Target, a DUF2283 domain-containing protein from the Terrabacteria group: MTEIAVSCTESDSGWTCVVAVTDPDGSATRHRVTVSAVDLARLDPGAADPVELVRRSFEFLLAREPKTSILATFDLPLIGHYFPEFEPFIRTRRGPDAAHR

Starting design, a 91-residue minibinder: SELARALRAILWRLQARVLREEAREQGLSEEEILRLELEALREAAEEMRREMGPEVAAMSVGELARAAKEYVEAHGYEGFNPRVFEEVARE

Folding the sequences together gives this model.
């Protein structure tokens, strides 16, 4: 099972998150993702930090792209420029109990 | 559409595989960067032919490159060298 580990550090303009993607064979990639406070409030209202938002975003990307084809450094909303279904998908707060939230 | 989705994925993979500013900082010439971009575009197009449905699978790598160039121009994507698409399209 592929593991997605997210660690975010607050900065002047929002957060910088380091994402480690590790496959069962031990191969791994690392990514640096920025998330502004405005974008966090828009994409995951009520969240205190973007950890869950970024994790779910990587689940979205990995369903569509191998980890080696994910940009090494990017601002989170860039995903929607290449995958227009991204923001509608991520705002629905996908999970086993998606009916409430 | 499925074709539009494939073209966007090609563009995403091309940028992920060849970081032009980083390559310049490492001292690569524009010609060396072009060669890397051509290889990356060919790989991405071949991947889309395998991963997408029959419409995309029936298109050649060259046809996908031509379609990707038209898509970049139509949607105003930045940071792509048109020669990369043009050269692969001639193959």
């Amino acid at each position: 099972m592929t593991e997605i580990a997210v660690s975010c550090t607050e900065s002047d303009s929002g957060w910088t998150c380091v994402v480690a993607v590790t496959d069962p064979d031990g191969s791994a990639t690392r990514h640096r993702v920025t998330v502004s406070a405005v974008d966090l409030a828009r994409l995951d209202p009520g969240a205190a930090d973007p950890v869950e938002l970024v994790r779910r975003s990587f689940e979205f990307l990995l369903a569509r792209e191998p980890k080696t084809s994910i940009l090494a450094t990017f601002d989170l909303p860039l995903i929607g420029h290449y995958f227009p279904e991204f923001e509608p998908f991520i705002r629905t707060r996908r999970g086993p109990d998606a009916a409430h939230r | 559409s499925e074709l539009a989705r494939a073209l966007r994925a090609i563009l995403w993979r091309l940028q992920a595989r060849v970081l032009r500013e980083e390559a310049r900082e490492q001292g690569l010439s524009e010609e060396e960067i072009l060669r890397l971009e051509l290889e990356a575009l060919r790989e991405a197009a071949e991947e889309m032919r395998r991963e997408m449905g029959p419409e995309v699978a029936a298109m050649s790598v060259g046809e996908l490159a031509r379609a990707a160039k038209e898509y970049v121009e139509a949607h105003g994507y930045e940071g792509f060298n048109p020669r990369v698409f043009e050269e692969v399209a001639r193959e």

The site on the target comprised the helical residues Leu61, His81 and Tyr82 and the loop residues Glu65, Thr68 to Ala72, Phe83 and Pro84. All structures and binding effects described here were computed, not measured.

The starting binder faced this site mainly with helix 1, through Arg8, Leu11, Trp12, Arg13, Gln15, Ala16 and Arg17, while its Tyr77 reached in from a loop. Each variant was made from, and compared with, the best design up to that point, called the parent sequence.

## Variant 1: Arg13Ser and Gln15Met

Swapping Arg13Ser and Gln15Met together lowered predicted affinity. In the parent sequence, Arg13 formed a salt bridge with target Glu65, and Gln15 hydrogen-bonded to target Tyr82. The variant could not be placed reliably on the target. Serine has no charge and methionine is a poor hydrogen-bond partner, so either swap could have been responsible.

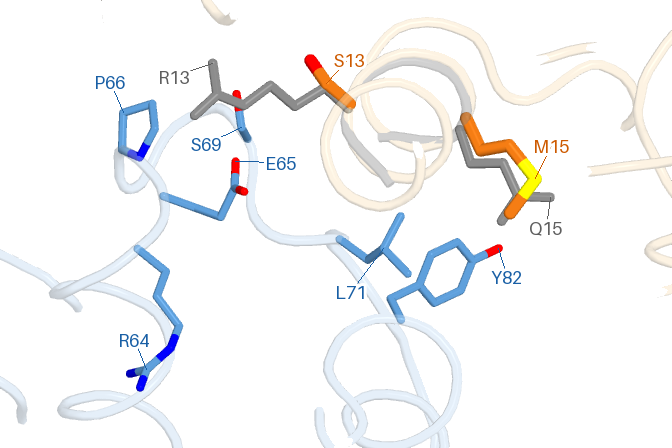
Arg13Ser and Gln15Met laid onto the parent pose, with old side chains in gray, new ones in orange and target residues, including Glu65 and Tyr82, in blue. Throughout, dashed lines are the polar contacts of just the one model drawn; some don't hold up in repeat predictions, and the text doesn't count them.

## Variant 2: Trp12Leu

Trp12Leu was inferior by the score. The binder's tryptophan lay against target Leu61, Glu65, Ile70, Leu71, Ile79, Tyr82 and Phe83, and hydrogen-bonded to the backbone of Ser69. No dependable pose emerged with leucine, which probably filled too little of this largely hydrophobic pocket and had no counterpart to the indole NH.

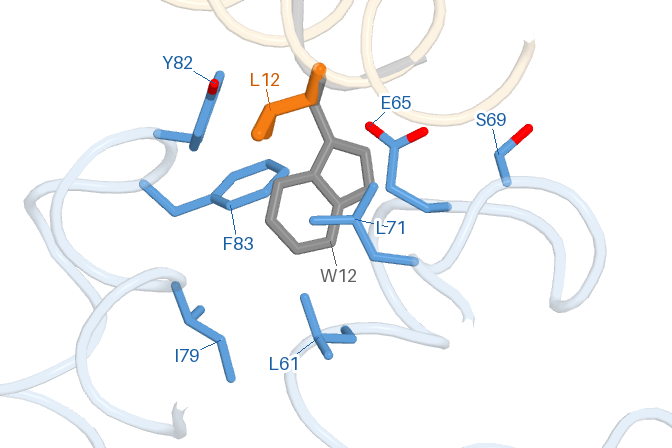
Trp12Leu superimposed on the parent pose, among target Leu61, Ser69, Leu71, Tyr82 and Phe83.

## Variant 3: Phe80Tyr

With Phe80Tyr, in a binder loop, predicted affinity was much higher. Phenylalanine had only grazed target Tyr82, whereas tyrosine rested against it and formed a hydrogen bond. The added hydroxyl was the likely source of the gain, even though binder Gln15 lost its own bond to Tyr82. This variant became the parent sequence.

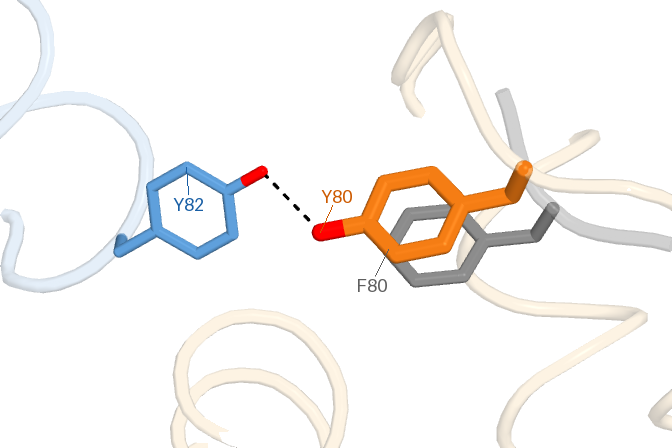
Phe80Tyr beside target Tyr82.

## Variant 4: Arg8Leu and Arg13Lys

The helix 1 pair Arg8Leu and Arg13Lys gave much lower predicted affinity. Binder Arg8 had hydrogen-bonded to the backbone of target Tyr82 and leaned on Tyr82 and Pro84, while binder Arg13 paired with target Glu65. The variant's position was uncertain. Lysine retains a positive charge but a leucine side chain cannot donate a hydrogen bond, which made position 8 a plausible, though unproven, cause.

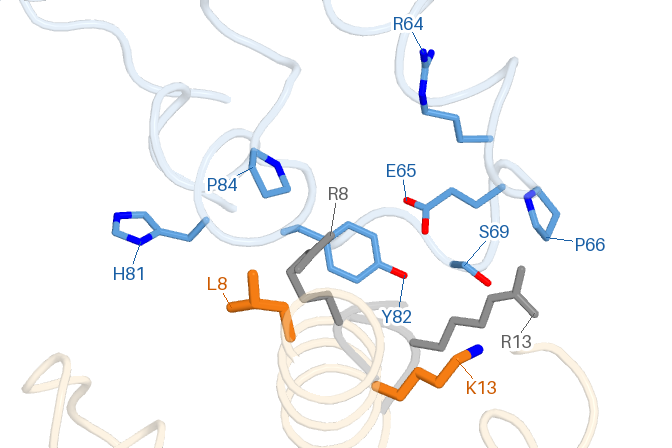
Arg8Leu and Arg13Lys with target Glu65, Tyr82 and Pro84.

## Variant 5: Gln15Met and Ala16Phe

Combining Gln15Met with Ala16Phe produced a variant far inferior by the score. Binder Gln15 by now only brushed target Leu71 and Tyr82, and binder Ala16 sat against target Ser69 and Leu71. A phenyl ring may have been too bulky where a methyl group had fitted, but there was no trustworthy pose to confirm this, and the swaps were not separated.

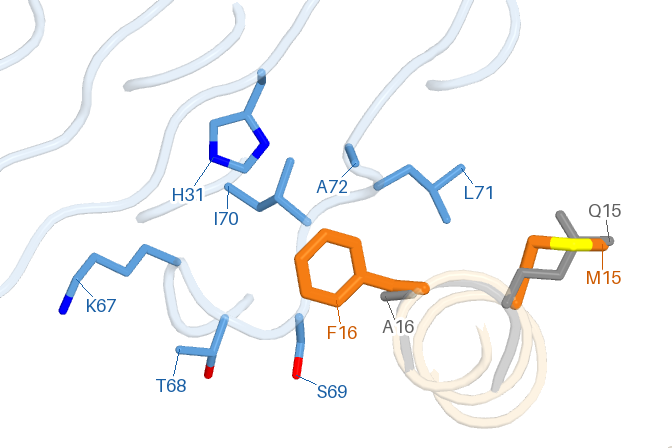
Gln15Met and Ala16Phe laid onto the parent pose, near target Thr68, Ser69, Leu71 and Ala72.

## Variant 6: Ala9Leu and Glu87Ile

Predicted affinity was much higher after Ala9Leu and Glu87Ile. In helix 1, alanine had scarcely reached target Glu65, while leucine packed against both Glu65 and Phe83. Binder position 87, in helix 6, had no lasting target contact before or after.

Elsewhere, binder Trp12 gained packing against target Ser69, and binder His75 made a backbone hydrogen bond to target His81. The binder gave up Trp12's contact with target Ile79, Arg17's bond to target Ser69 and Tyr80's packing against target Tyr82. Better hydrophobic coverage by Leu9 was a reasonable explanation, although Ile87 may have contributed. Both swaps entered the parent sequence.

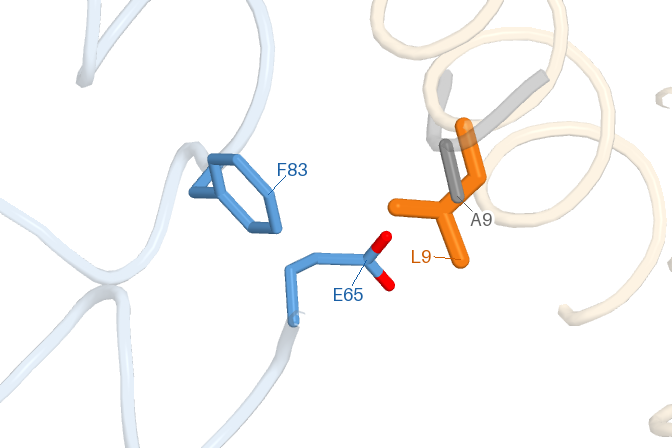
Ala9Leu beside target Glu65 and Phe83.

## Variant 7: Trp12Val and His75Thr

Trp12Val with His75Thr was far inferior by the score. Binder Trp12 had occupied the central pocket, and His75, in helix 5, had made the backbone bond to target His81. No reliable complex was obtained. Valine is smaller even than the leucine of variant 2, so an underfilled pocket fitted both results, but the share due to His75Thr was unknown.

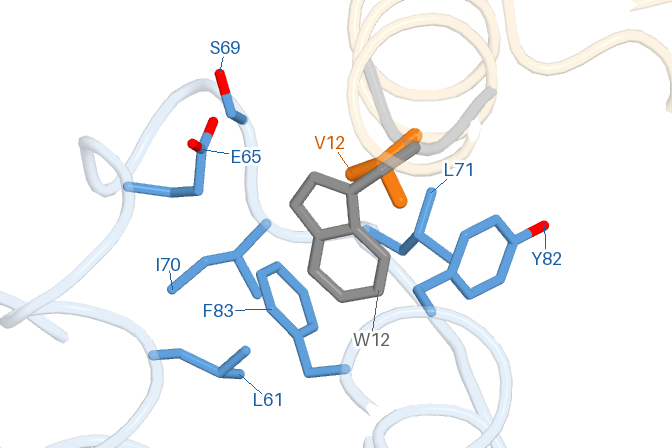
Trp12Val overlaid on the parent pose, among target Leu61, Ile70, Leu71, Tyr82 and Phe83.

## Variant 8: Leu9Lys and Tyr77Asn

Leu9Lys and Tyr77Asn left predicted affinity much lower. Lysine kept leucine's contact with target Phe83, formed a salt bridge with Glu65 and hydrogen-bonded to the backbone of Arg64. In the binder loop, Tyr77 had bonded to the backbone of target His81 and lain against His81 and Tyr82, whereas asparagine made no stable contact. Among other shifts, binder His75 lost its bond to His81. The new polar contacts apparently could not offset losing the aromatic ring, the leucine, or both.

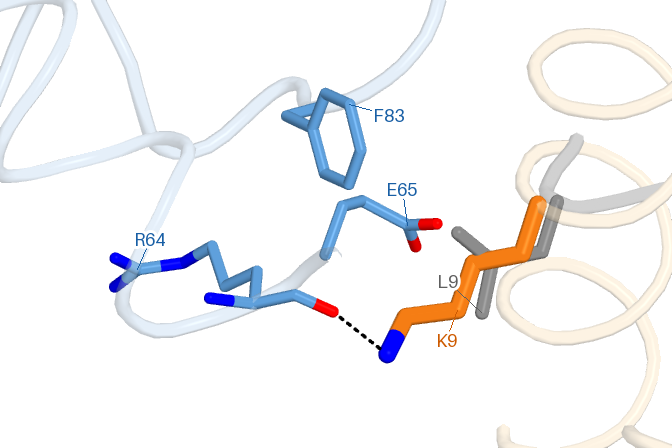
Leu9Lys with target Arg64, Glu65 and Phe83.

## Variant 9: Arg8Ile

On its own, Arg8Ile made predicted affinity much lower. The variant had no well-defined pose. Short, branched isoleucine could not reproduce arginine's hydrogen bond to the backbone of target Tyr82 and probably fitted less well along Tyr82 and Pro84. This single swap showed that binder position 8 mattered in its own right.

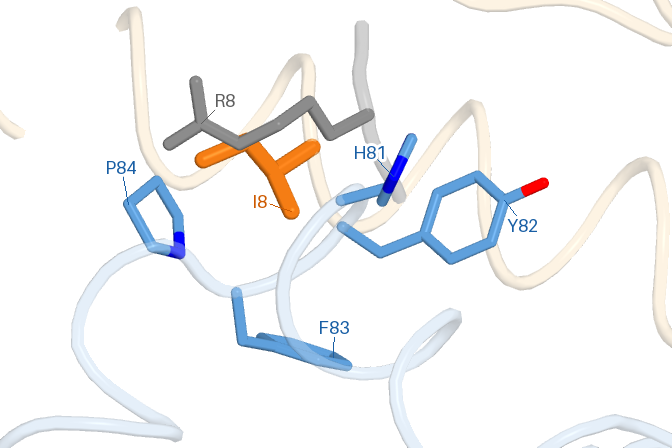
Arg8Ile near target His81, Tyr82, Phe83 and Pro84.

## Variant 10: Leu9His

The single swap Leu9His was far inferior by the score. Histidine still touched target Phe83 and hydrogen-bonded to Glu65, where leucine had simply packed. The surrounding contact changes of variant 6 were reversed, including the bond from binder His75 to target His81. Position 9 therefore seemed better served by nonpolar packing than by a hydrogen bond, perhaps because partly burying a polar ring carries a cost.

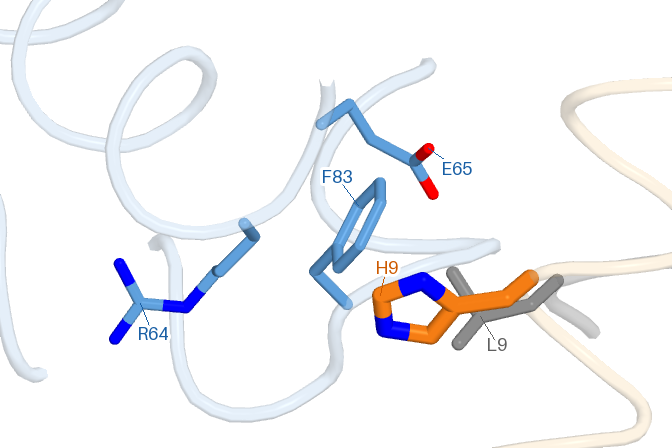
Leu9His beside target Arg64, Glu65 and Phe83.

## Variant 11: Gln15Lys and Gly76Ser

Gln15Lys together with Gly76Ser was superior by the score. Where glutamine had made only glancing contact, lysine lay against target Leu71 and hydrogen-bonded to Tyr82. In the binder loop, Gly76 had just skimmed target His81, and serine held no consistent contact. Lysine's long hydrocarbon stem and polar tip plausibly suited the neighboring leucine and tyrosine, though neither swap was tested alone. Both were carried into the parent sequence.

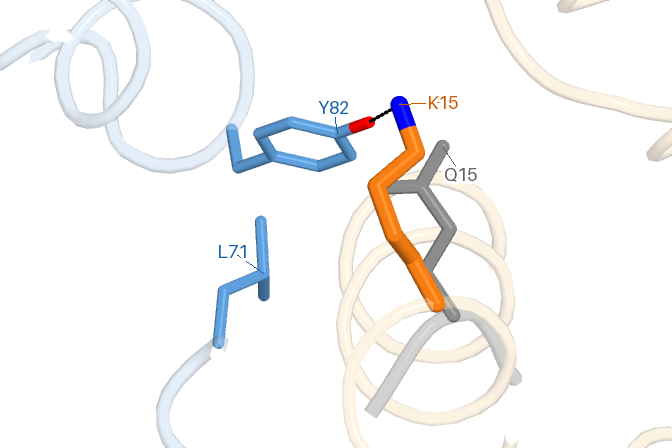
Gln15Lys with target Leu71 and Tyr82.

## Variant 12: Arg8Met and Lys15Phe

Much lower predicted affinity followed Arg8Met and Lys15Phe. Both original binder residues had hydrogen-bonded to target Tyr82, with Arg8 engaging its backbone. The variant could not be positioned with confidence. Methionine and phenylalanine offer packing surface but no side-chain donor, so the loss of either bond may have mattered.

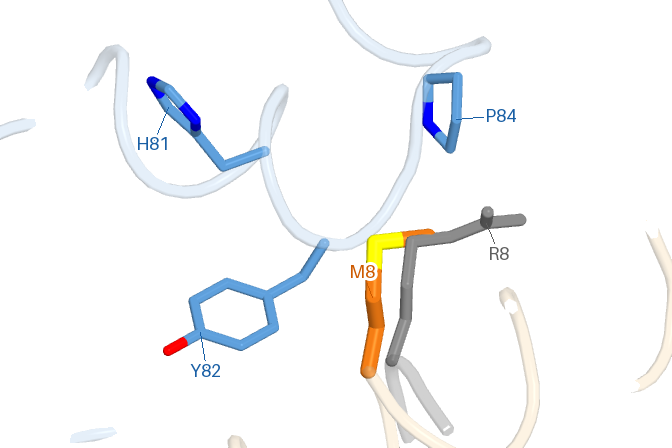
Arg8Met near target His81, Tyr82 and Pro84.

## Variant 13: Leu9Gln and Tyr80Phe

The variant carrying Leu9Gln and Tyr80Phe was far inferior by the score. Glutamine exchanged leucine's packing against target Phe83 for a hydrogen bond to Glu65. Without its hydroxyl, binder residue 80 hardly met target Tyr82, and binder Lys15 also lost its bond to that residue. Variants 3 and 10 suggested that both swaps played a part.

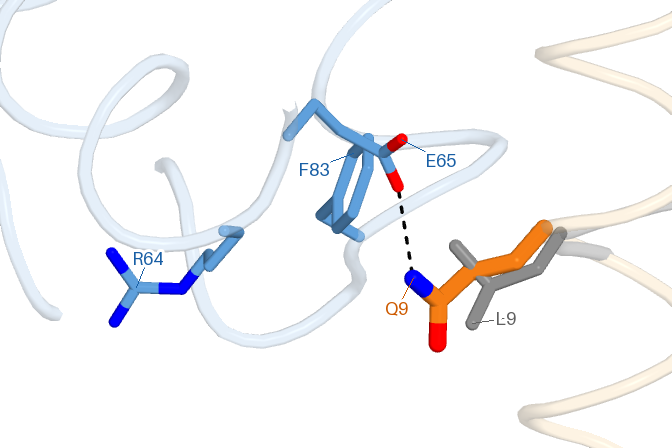
Leu9Gln with target Arg64, Glu65 and Phe83.

## Variant 14: Tyr77Leu and Tyr80Phe

Predicted affinity was lower with the loop swaps Tyr77Leu and Tyr80Phe. Leucine lost the tyrosine's bond to the backbone of target His81 and kept only faint contact with His81 and Tyr82. Binder Phe80 packed against Tyr82 this time, but could not hydrogen-bond to it. The loop's weakened polar attachment probably accounted for the decline.

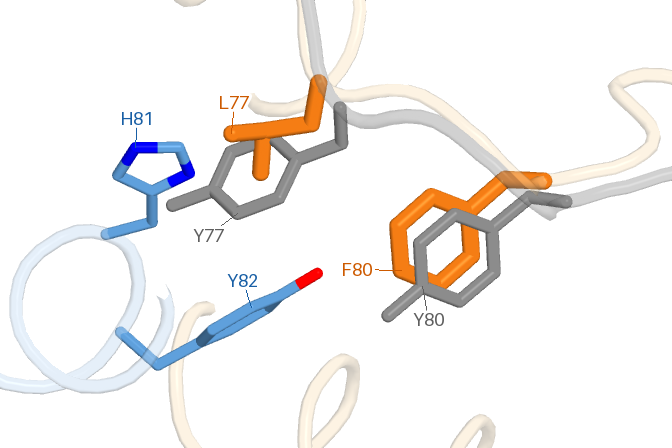
Tyr77Leu and Tyr80Phe beside target His81 and Tyr82.

## Variant 15: Arg8Leu and Tyr77Ser

Pairing Arg8Leu with Tyr77Ser gave much lower predicted affinity. In the parent sequence, Arg8 and Tyr77 held the target backbone at Tyr82 and His81, respectively. No convincing pose was found, but leucine lacks a side-chain donor and serine was probably too short to reach, so both holds on this stretch may have gone at once.

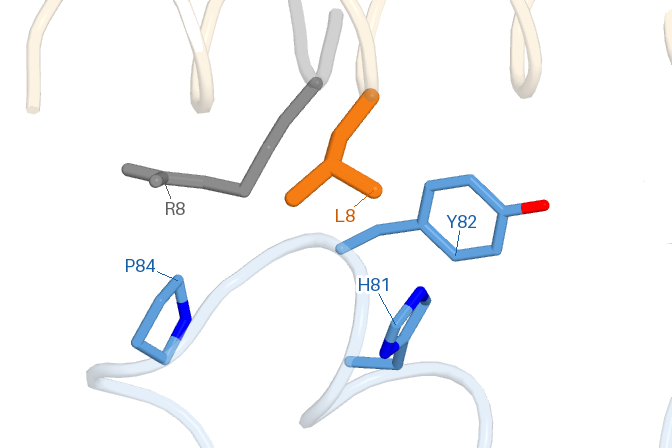
Arg8Leu near target His81, Tyr82 and Pro84.

## Variant 16: Arg13Lys and Tyr77Leu

Arg13Lys plus Tyr77Leu proved far inferior by the score. Lysine preserved the salt bridge to target Glu65, while Leu77 again lost the backbone bond and most of the packing at target His81 and Tyr82. Binder Trp12 gained contact with target Ile79 and lost it with Glu65. Losing Tyr77 was a likely factor, but the contacts did not clearly explain why the drop exceeded that of variant 14.

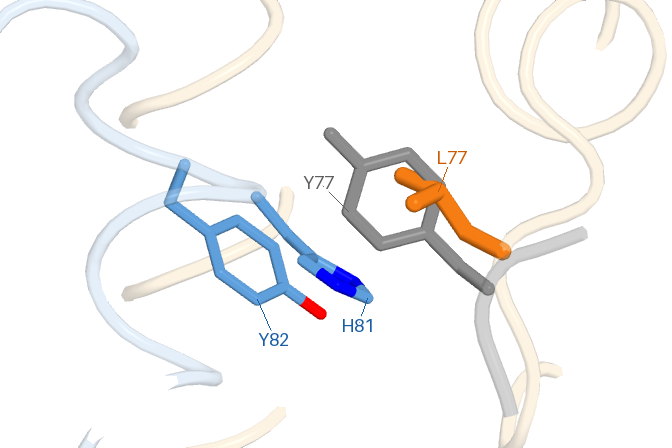
Tyr77Leu beside target His81 and Tyr82.

## The best design

Variant 11 ranked highest overall, with much higher predicted affinity than the start. It carried Ala9Leu, Gln15Lys, Gly76Ser, Phe80Tyr and Glu87Ile, and its interface was modelled with confidence.

Final sequence: SELARALRLILWRLKARVLREEAREQGLSEEEILRLELEALREAAEEMRREMGPEVAAMSVGELARAAKEYVEAHSYEGYNPRVFEIVARE

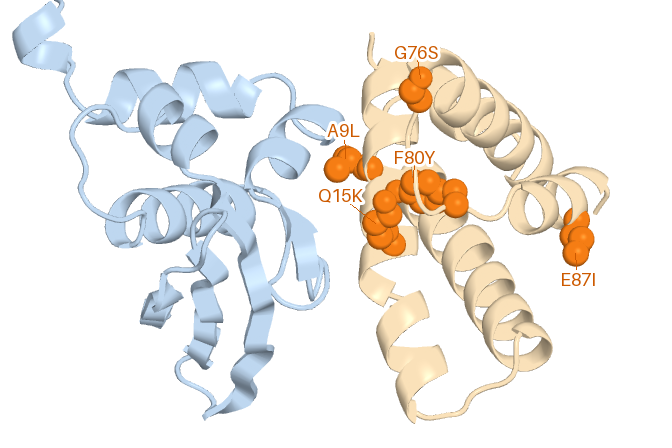
The whole final complex, with the target in pale blue, the binder in pale orange and side chains that differ from the start as orange spheres.

## What the target wanted from a binder

The predictions favored a helix with tryptophan at binder position 12, filling the pocket lined by target Leu61, Ile70, Leu71, Tyr82 and Phe83 while bonding to the backbone of Ser69. Beside it, they preferred leucine at position 9 against target Phe83. The best design also kept Arg13 opposite target Glu65 and a small Ala16 against target Ser69, although those positions were only changed in pairs.

Around target His81 and Tyr82, the predictions favored side chains with both reach and hydrogen-bonding ability: arginine at binder position 8, tyrosines at 77 and 80, and lysine at 15. Single swaps supported Arg8 and Tyr80, while the case for Tyr77 and Lys15 rested on paired ones. Binder Leu11 added packing but was never varied, and Ser76 and Ile87 had no demonstrated role.

The changes to avoid, by these predictions, were smaller aliphatic residues at 12, nonpolar ones at 8, polar ones at 9 and removal of the hydroxyl at 80. With less certainty, the same went for nonpolar residues at 15, bulk at 16 and loss of the tyrosine at 77.